Mutating a minibinder against a Rhodococcus LiaF-like protein

The target was the cell wall-active antibiotics response LiaF-like C-terminal domain-containing protein from Rhodococcus.

Target sequence: MTAAGDSHELDRLRETAQVRLEKAVGDGRLTLEEYSEQAAVVWSRDADLARLRQLVPVDTPPPPVSRPQSTLIGIFGDTRRSGRWSLAVKTLALLLFGDVKLDLRSAVIGARTSTITLVTLFGDSTITVPEGVHVEVGGFDLFGDRELDAGAQDPGPGAPAIRVVSYSLFGDLRVRTR

Starting minibinder sequence: NKEEKIIKLIERIISIQKAKRKIKKKIKKAEKKINKGNKKDKKKLKILKKALKFLEKLEKIFQKELKKVLA

Structure prediction before any mutation:
Amino acid sequence: MTAAGDSHELDRLRETAQVRLEKAVGDGRLTLEEYSEQAAVVWSRDADLARLRQLVPVDTPPPPVSRPQSTLIGIFGDTRRSGRWSLAVKTLALLLFGDVKLDLRSAVIGARTSTITLVTLFGDSTITVPEGVHVEVGGFDLFGDRELDAGAQDPGPGAPAIRVVSYSLFGDLRVRTR
Amino acid sequence: NKEEKIIKLIERIISIQKAKRKIKKKIKKAEKKINKGNKKDKKKLKILKKALKFLEKLEKIFQKELKKVLA
């Protein structure tokens, strides 16, 4: 193939691979971190035709995970989700005391946008996302602080989105990209 | 059962003590801002102090209940 022909085919394969990655992560066949890693490969300067053709087998069955919980209630004690778990399309966390920590890196999702609504009285909330995922933060806190650590990578327009809506009276919110 | 009740009461007390420490830090922050002339923080400080008093009362309730269960 000529250099010009390779460039056109490479761009076409990048677009195809990205569409496949977006469908796979939205169907729960990839964790958010697996999506982030593969998306970085798709858009690297060193990508080649063979590597792009091998990304994300379309027929890979989803890994087994527990069913997602749409409501988390914590009166006392801390709430933690980490490792492989399913994030519901809409999650409501109601926390009176204690902290909530949600690590989304090894989580699977079921839609292009997943919304986490946090209603906390005294506890702190920490949400961890991988690079290459859209993060939107809304809501308000009356007497708490917000620390929002943006990632170094700009997500593509079709990347999955995590919307964090936090209503807090005395707790702090930290959203970090790791 | 008695052992589960004890564990839950201790967990409640620890959670409340953690919340008290957070509120005390916010009170100190608000007091520094008021000392620098930011009068808007006076309403914030009043609410924070009420929240601290509420937490102190709640802590005492669970401490009293724990003493009863341990007796």
């Amino acid at each position: 193939m000529t250099a010009a022909g390779d460039s056109h085919e490479l761009d076409r394969l990048r677009e195809t691979a990205q569409v496949r990655l977006e469908k796979a992560v939205g169907d729960g066949r990839l964790t958010l971190e697996e999506y982030s890693e593969q998306a970085a490969v798709v858009w690297s300067r060193d990508a080649d035709l063979a590597r792009l053709r091998q990304l994300v087998p379309v027929d890979t069955p989803p890994p087994p995970v527990s069913r997602p919980q749409s409501t988390l209630i914590g009166i006392f004690g801390d709430t933690r989700r980490s490792g492989r778990w399913s994030l519901a399309v809409k999650t409501l966390a109601l926390l009176l005391f204690g902290d909530v920590k949600l690590d989304l890196r090894s989580a699977v999702i079921g839609a292009r946008t997943s919304t986490i609504t946090l209603v906390t009285l005294f506890g702190d909330s920490t949400i961890t996302v991988p690079e290459g995922v859209h993060v939107e933060v809304g809501g308000f806190d009356l007497f708490g602080d917000r620390e929002l650590d943006a990632g170094a990578q700009d997500p593509g327009p079709g990347a999955p989105a995590i919307r964090v809506v936090s209503y807090s009276l005395f707790g702090d919110l930290r959203v970090r990209t790791r | 059962n008695k052992e589960e009740k004890i564990i839950k009461l201790i967990e409640r007390i620890i959670s409340i003590q953690k919340a008290k420490r957070k509120i005390k830090k916010k009170i100190k922050k608000a007091e520094k801002k008021i000392n620098k002339g930011n009068k808007k923080d006076k309403k914030k400080l009043k609410i924070l102090k009420k929240a601290l008093k509420f937490l102190e009362k709640l802590e005492k309730i669970f401490q009293k209940e724990l003493k009863k269960v341990l007796a």

All structures here were predicted, and all binding outcomes were computed from them rather than measured.

Round 1 made R12L+K29R in the binder's first helix, where Arg12 lay against the target's Phe76 and Lys29 formed a salt bridge with its Asp145. The variant was predicted to bind far worse than its parent, the starting design. It could not be placed reliably on the target, so its contacts were unknown, and neither mutation could be singled out.

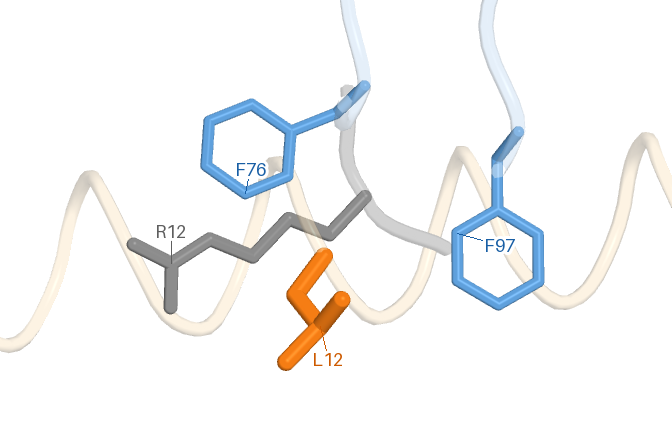
R12L beside target Phe76 and Phe97, with the old side chain gray, the new one orange and the target's residues blue. Dashes in these pictures mark polar contacts in a single prediction; the text follows the consensus of the predictions, so the two can differ.

Round 2 tried K18P+L48M. Lys18 had paired with the target's Asp78 and Asp99, while Leu48, in the second helix, touched its Phe170. Predicted binding was far worse, with no dependable docked position. Proline removes the positive charge and tends to break a helix, making it the likelier culprit, though it was not tested alone.

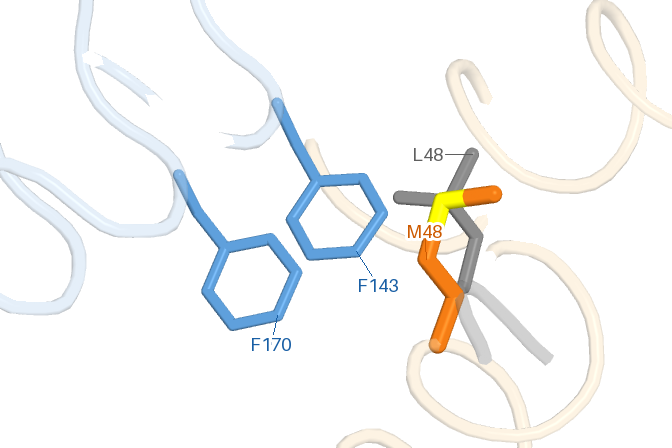
L48M near target Phe143 and Phe170.

Round 3 introduced K22F+L58V. Lys22 had bridged target Asp99 and Asp124 and hydrogen-bonded to the backbone of Phe122, and Leu58 had rested on target Phe97. This pair was predicted to bind far worse, and its placement was uncertain. Phenylalanine cannot replace lysine's polar interactions, and the shorter valine may have fallen short of Phe97.

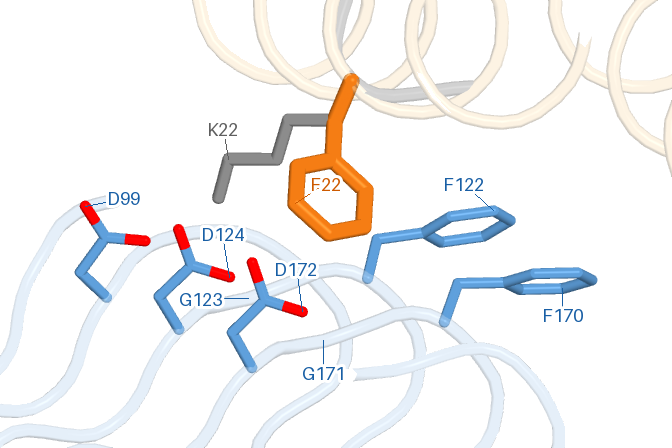
K22F, overlaid on the parent's pose, among target Asp99, Phe122, Asp124 and Phe170.

Round 4 combined I16L+K18M+K22M. Ile16 had contacted target Phe76 and Phe97, while the lysines between them engaged target Asp78, Asp99 and Asp124. The prediction was for worse binding, without a trustworthy arrangement of the complex. Methionine has much of lysine's reach but no charge, so the missing salt bridges were a plausible cause.

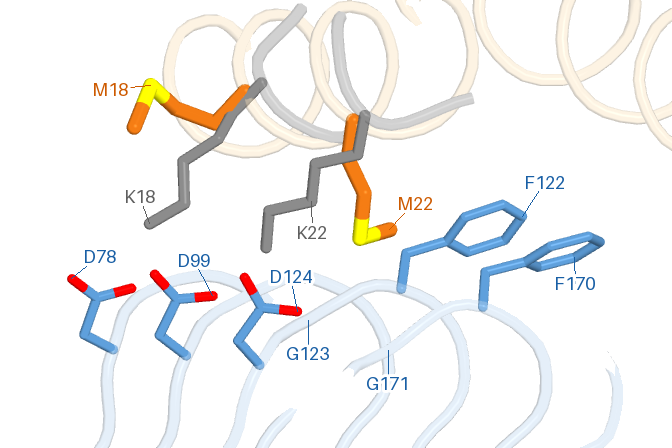
K22M and K18M facing target Asp78, Asp99 and Asp124.

In round 5, R12Y+I23V replaced the arginine lying on target Phe76 and an isoleucine touching target Phe122 and Phe170. The variant was predicted to bind worse. Both new side chains kept the same partners, while binder Lys26 gained contact with Phe170 and Lys22 lost its packing against target Asp124. These small shifts did not clearly explain the decline.

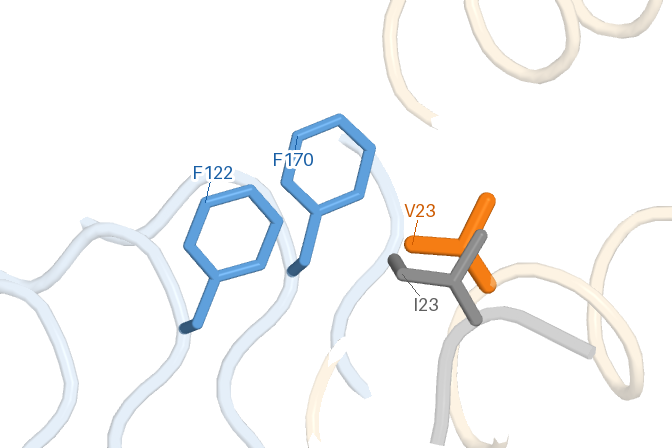
I23V next to target Phe122 and Phe170.

Round 6 tested R12K+S15I+A51G. Arg12 and Ser15 had both met the target's Phe76, and Ala51 its Phe170. Modelled binding was far worse. No reliable complex emerged, leaving no contacts from which to judge the individual mutations.

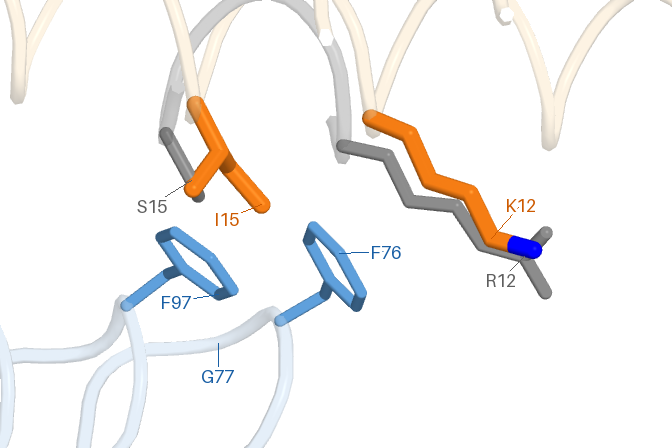
S15I and R12K near target Phe76, Gly77 and Phe97.

Round 7 made K44W alone, at a second-helix lysine that leaned on target Phe143. It was predicted to bind worse, and the binder's position was unresolved. An aromatic neighbour evidently did not guarantee a fit for tryptophan, perhaps because this spot suited a slender, flexible, positive side chain.

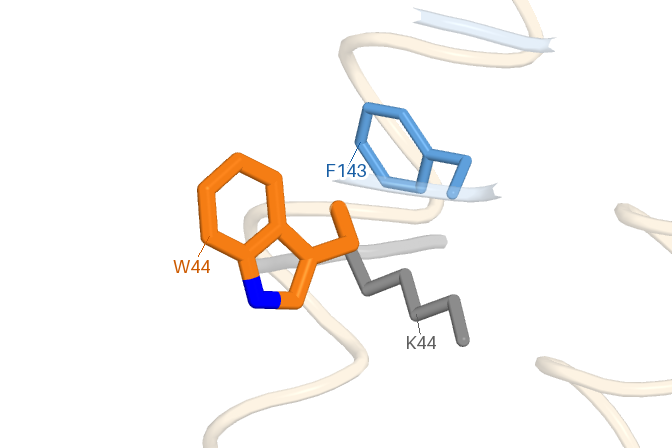
K44W beside target Phe143.

Round 8 brought K22Q+K29H, replacing the lysine paired with target Asp99 and Asp124 and the one paired with target Asp145. Binding was predicted to be worse, with no well-defined docking. Glutamine is neutral and histidine mostly so, which probably reduced attraction to these aspartates.

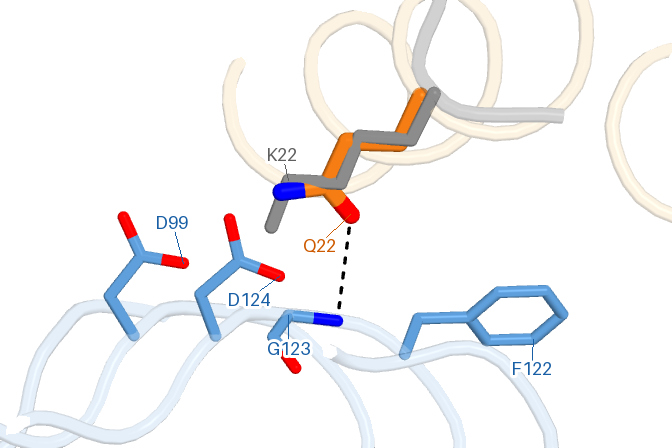
K22Q near target Asp99, Phe122 and Asp124.

Round 9 paired I10L+S15I. Ile10 had no consistent contact with the target, whereas Ser15 touched its Phe76. The result was worse predicted binding. Leu10 stayed out of the interface and Ile15 settled against target Gly77 and Phe97, but binder Ile16 and Ala19 both lost Phe97. In this setting the larger residue may have displaced its neighbours, although an effect of I10L could not be excluded.

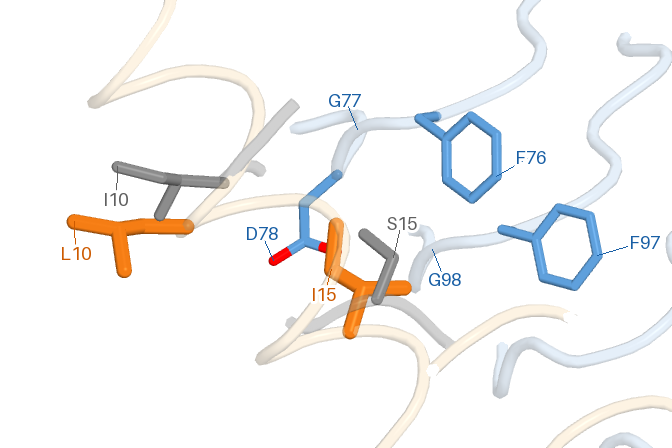
S15I and I10L with target Phe76, Gly77 and Phe97.

Round 10 made R12K+K26I+L58M. Arg12 and Leu58 had touched target Phe76 and Phe97 respectively, while Lys26 hydrogen-bonded to the target's Phe143 backbone and paired with its Asp172. The variant was predicted to bind far worse and had no credible placement. Losing the polar interactions of Lys26 might have contributed, but so might either accompanying mutation.

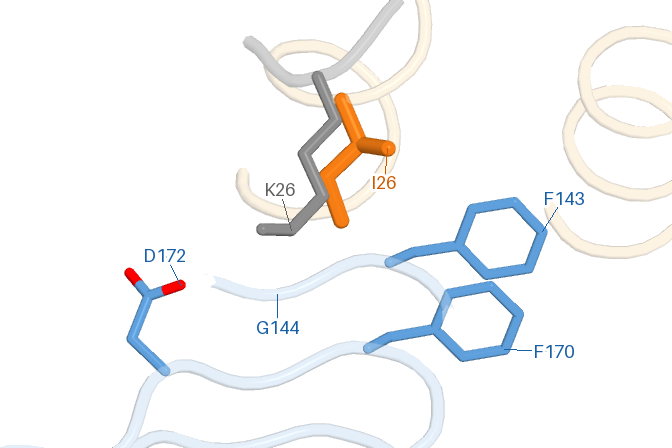
K26I among target Phe143, Phe170 and Asp172.

Round 11 tried K18R+K26E+L48A. Lys18 had engaged target Asp78 and Asp99, Lys26 the target's Asp172 and Phe143 backbone, and Leu48 its Phe170. Predicted binding was about the same, so the starting design remained the parent. Arg18 preserved the salt bridges, and Glu26 and Ala48 each lay against Phe143 and Phe170. Binder Ile47 shifted from Phe143 to target Leu142. A positive charge at position 26 thus seemed dispensable here, possibly because the other mutations or the repacking compensated.

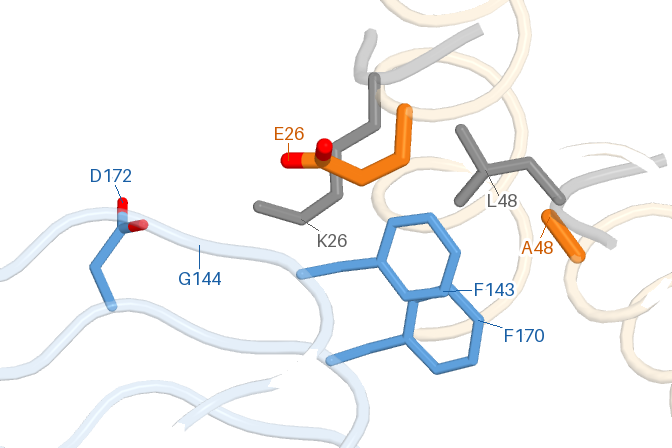
K26E and L48A near target Phe143, Phe170 and Asp172.

Round 12 introduced A19L+I23Q+A51G. Ala19 had contacted the target's Phe97 and Phe122, Ile23 its Phe122 and Phe170, and Ala51 its Phe170. This variant was predicted to bind better and became the parent. Leu19 and Gln23 retained those partners, while Gly51 only grazed Phe122 and Phe170. Binder Phe54 reached Phe97 as Ile16 left it, and Lys26 exchanged target Asp172 for Asp124 and gained a hydrogen bond to the Phe170 backbone. Leucine may have filled the space by the rings more fully, with glycine making room, but the gain belonged to the combination.

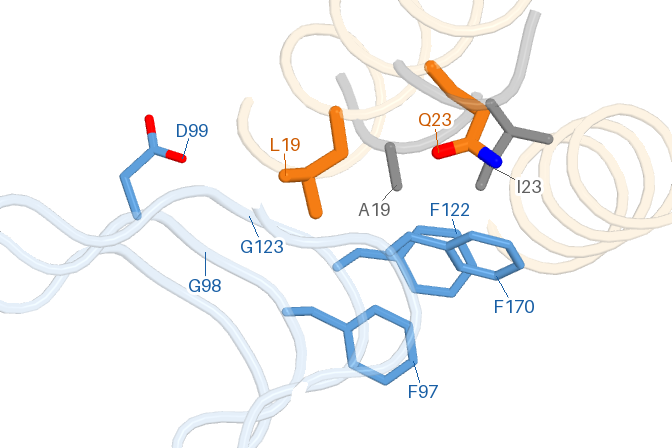
A19L and I23Q against target Phe97, Phe122 and Phe170.

Round 13 applied K44R+F54D to the new parent, in which Lys44 touched the target's Phe143 and Phe54 its Phe97 and Phe122. The prediction was for far worse binding. Arg44 kept Phe143 and added a hydrogen bond to its backbone, but Asp54 made no lasting contact. The likeliest cost was trading aromatic packing for a negative charge near an already acidic surface.

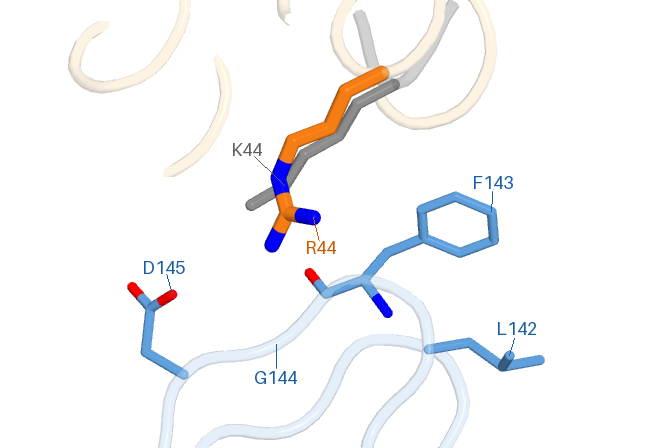
K44R beside target Phe143 and Asp145.

Round 14 tested K18R+I47M. Lys18 had paired with the target's Asp78 and Asp99, and Ile47 had met its Phe143 and Phe170. The design was predicted to bind better, and both mutations were carried forward. Arg18 held the same aspartates, while Met47 kept only Phe143. Arginine's broad guanidinium group may span the carboxylates more comfortably, although the contacts alone did not reveal which mutation helped.

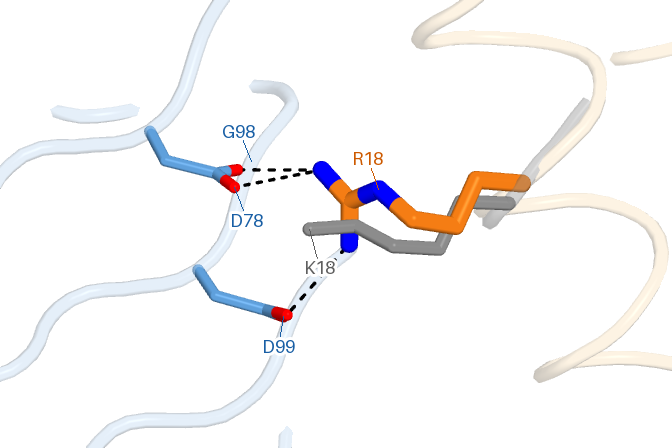
K18R facing target Asp78 and Asp99.

Round 15 made S15I by itself, at a serine that now only brushed target Gly77 and Phe97. Predicted binding was better, and the variant became the parent. Ile15 nestled against target Phe76 and Gly77, probably burying hydrophobic surface where glycine left room. The same mutation had appeared in poorer variants in rounds 6 and 9, so either its companions had masked its value or it needed the remodelled interface.

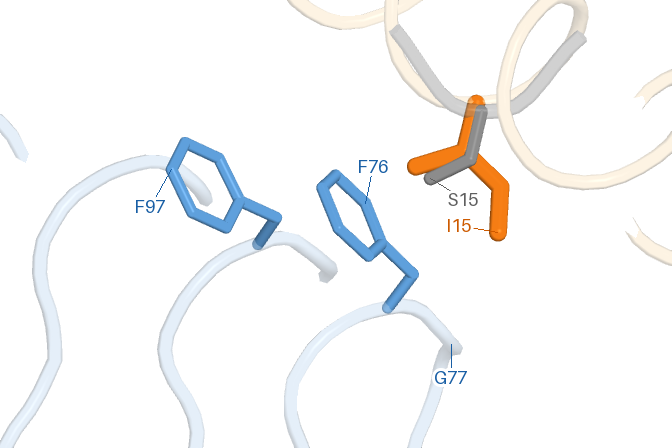
S15I next to target Phe76, Gly77 and Phe97.

Round 16 combined R18H+L55R. Arg18 had bridged the target's Asp78 and Asp99, and Leu55 had sat against its Phe97 and Phe122. The variant was predicted to bind far worse and could not be docked with any certainty. Histidine probably weakened the charge pairing, while arginine would have pushed a charge into a hydrophobic cluster.

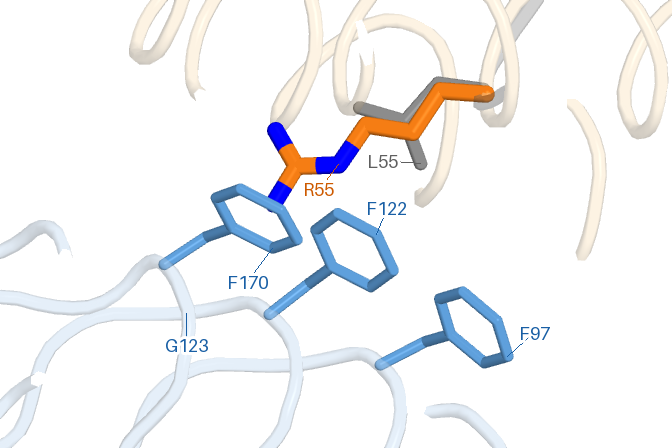
L55R near target Phe97, Phe122 and Phe170.

Round 17 made R12D+I15E+I16V at residues that all touched target Phe76, with Ile15 also covering Gly77. Binding was predicted to be far worse. Asp12 and Val16 still reached Phe76, but Glu15 lost the isoleucine's packing and sat close to target Asp78. Repulsion between like charges, together with reduced hydrophobic cover, was the likely explanation.

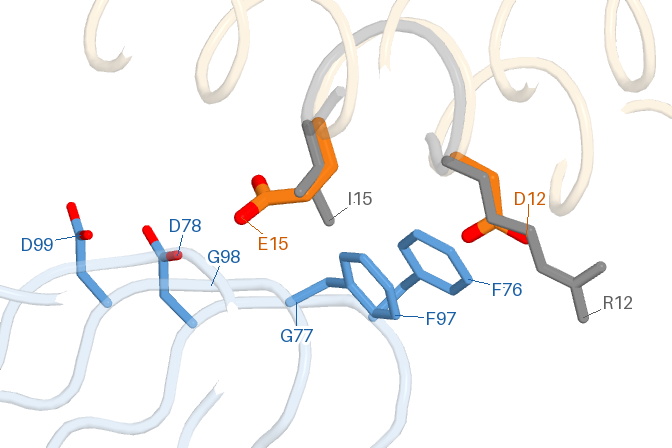
I15E and R12D beside target Phe76, Gly77 and Asp78.

The best design overall came from round 15 and carried S15I+K18R+A19L+I23Q+I47M+A51G. It was predicted to bind far better than the starting design, with a confidently modelled interface.

Final sequence: NKEEKIIKLIERIIIIQRLKRKQKKKIKKAEKKINKGNKKDKKKLKMLKKGLKFLEKLEKIFQKELKKVLA

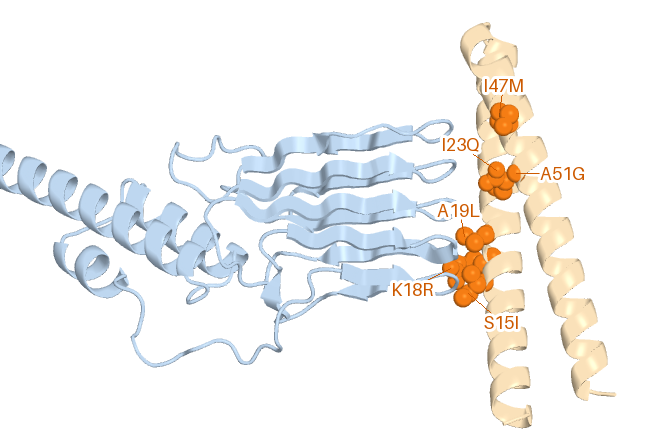
The whole final complex, with the target pale blue, the binder pale orange and side chains that differ from the start as orange spheres.

Taken together, the predictions favored a binder that covered the target's phenylalanines with hydrophobic side chains and met the neighbouring aspartates with positive ones. Binder Ile15, Ile16, Leu58 and Phe62, along with Arg12, gathered around target Phe76. Binder Leu19, Phe54 and Leu55 covered target Phe97 and Phe122, while Met47 and Leu48 met the target's loop residues Phe143 and Phe170. Larger aliphatic residues were favored at positions 15 and 19, though only Ile15 was tested alone, and Leu19 arrived with Gln23 and Gly51.

The favored charges ran mainly along the binder's first helix: Arg18 for the target's Asp78 and Asp99, Lys22 for its Asp99 and Asp124, and Lys29 for its Asp145, which Lys44 also reached from the second helix. Every variant that replaced Lys22 or took the positive charge from position 18 was predicted to bind worse, although each carried other mutations. Binder Lys26, finally paired with target Asp124, appeared more negotiable. The predictions argued against proline within the first helix, tryptophan at position 44, an acidic side chain near target Asp78, and charges of either sign in the hydrophobic patch at binder positions 54 and 55.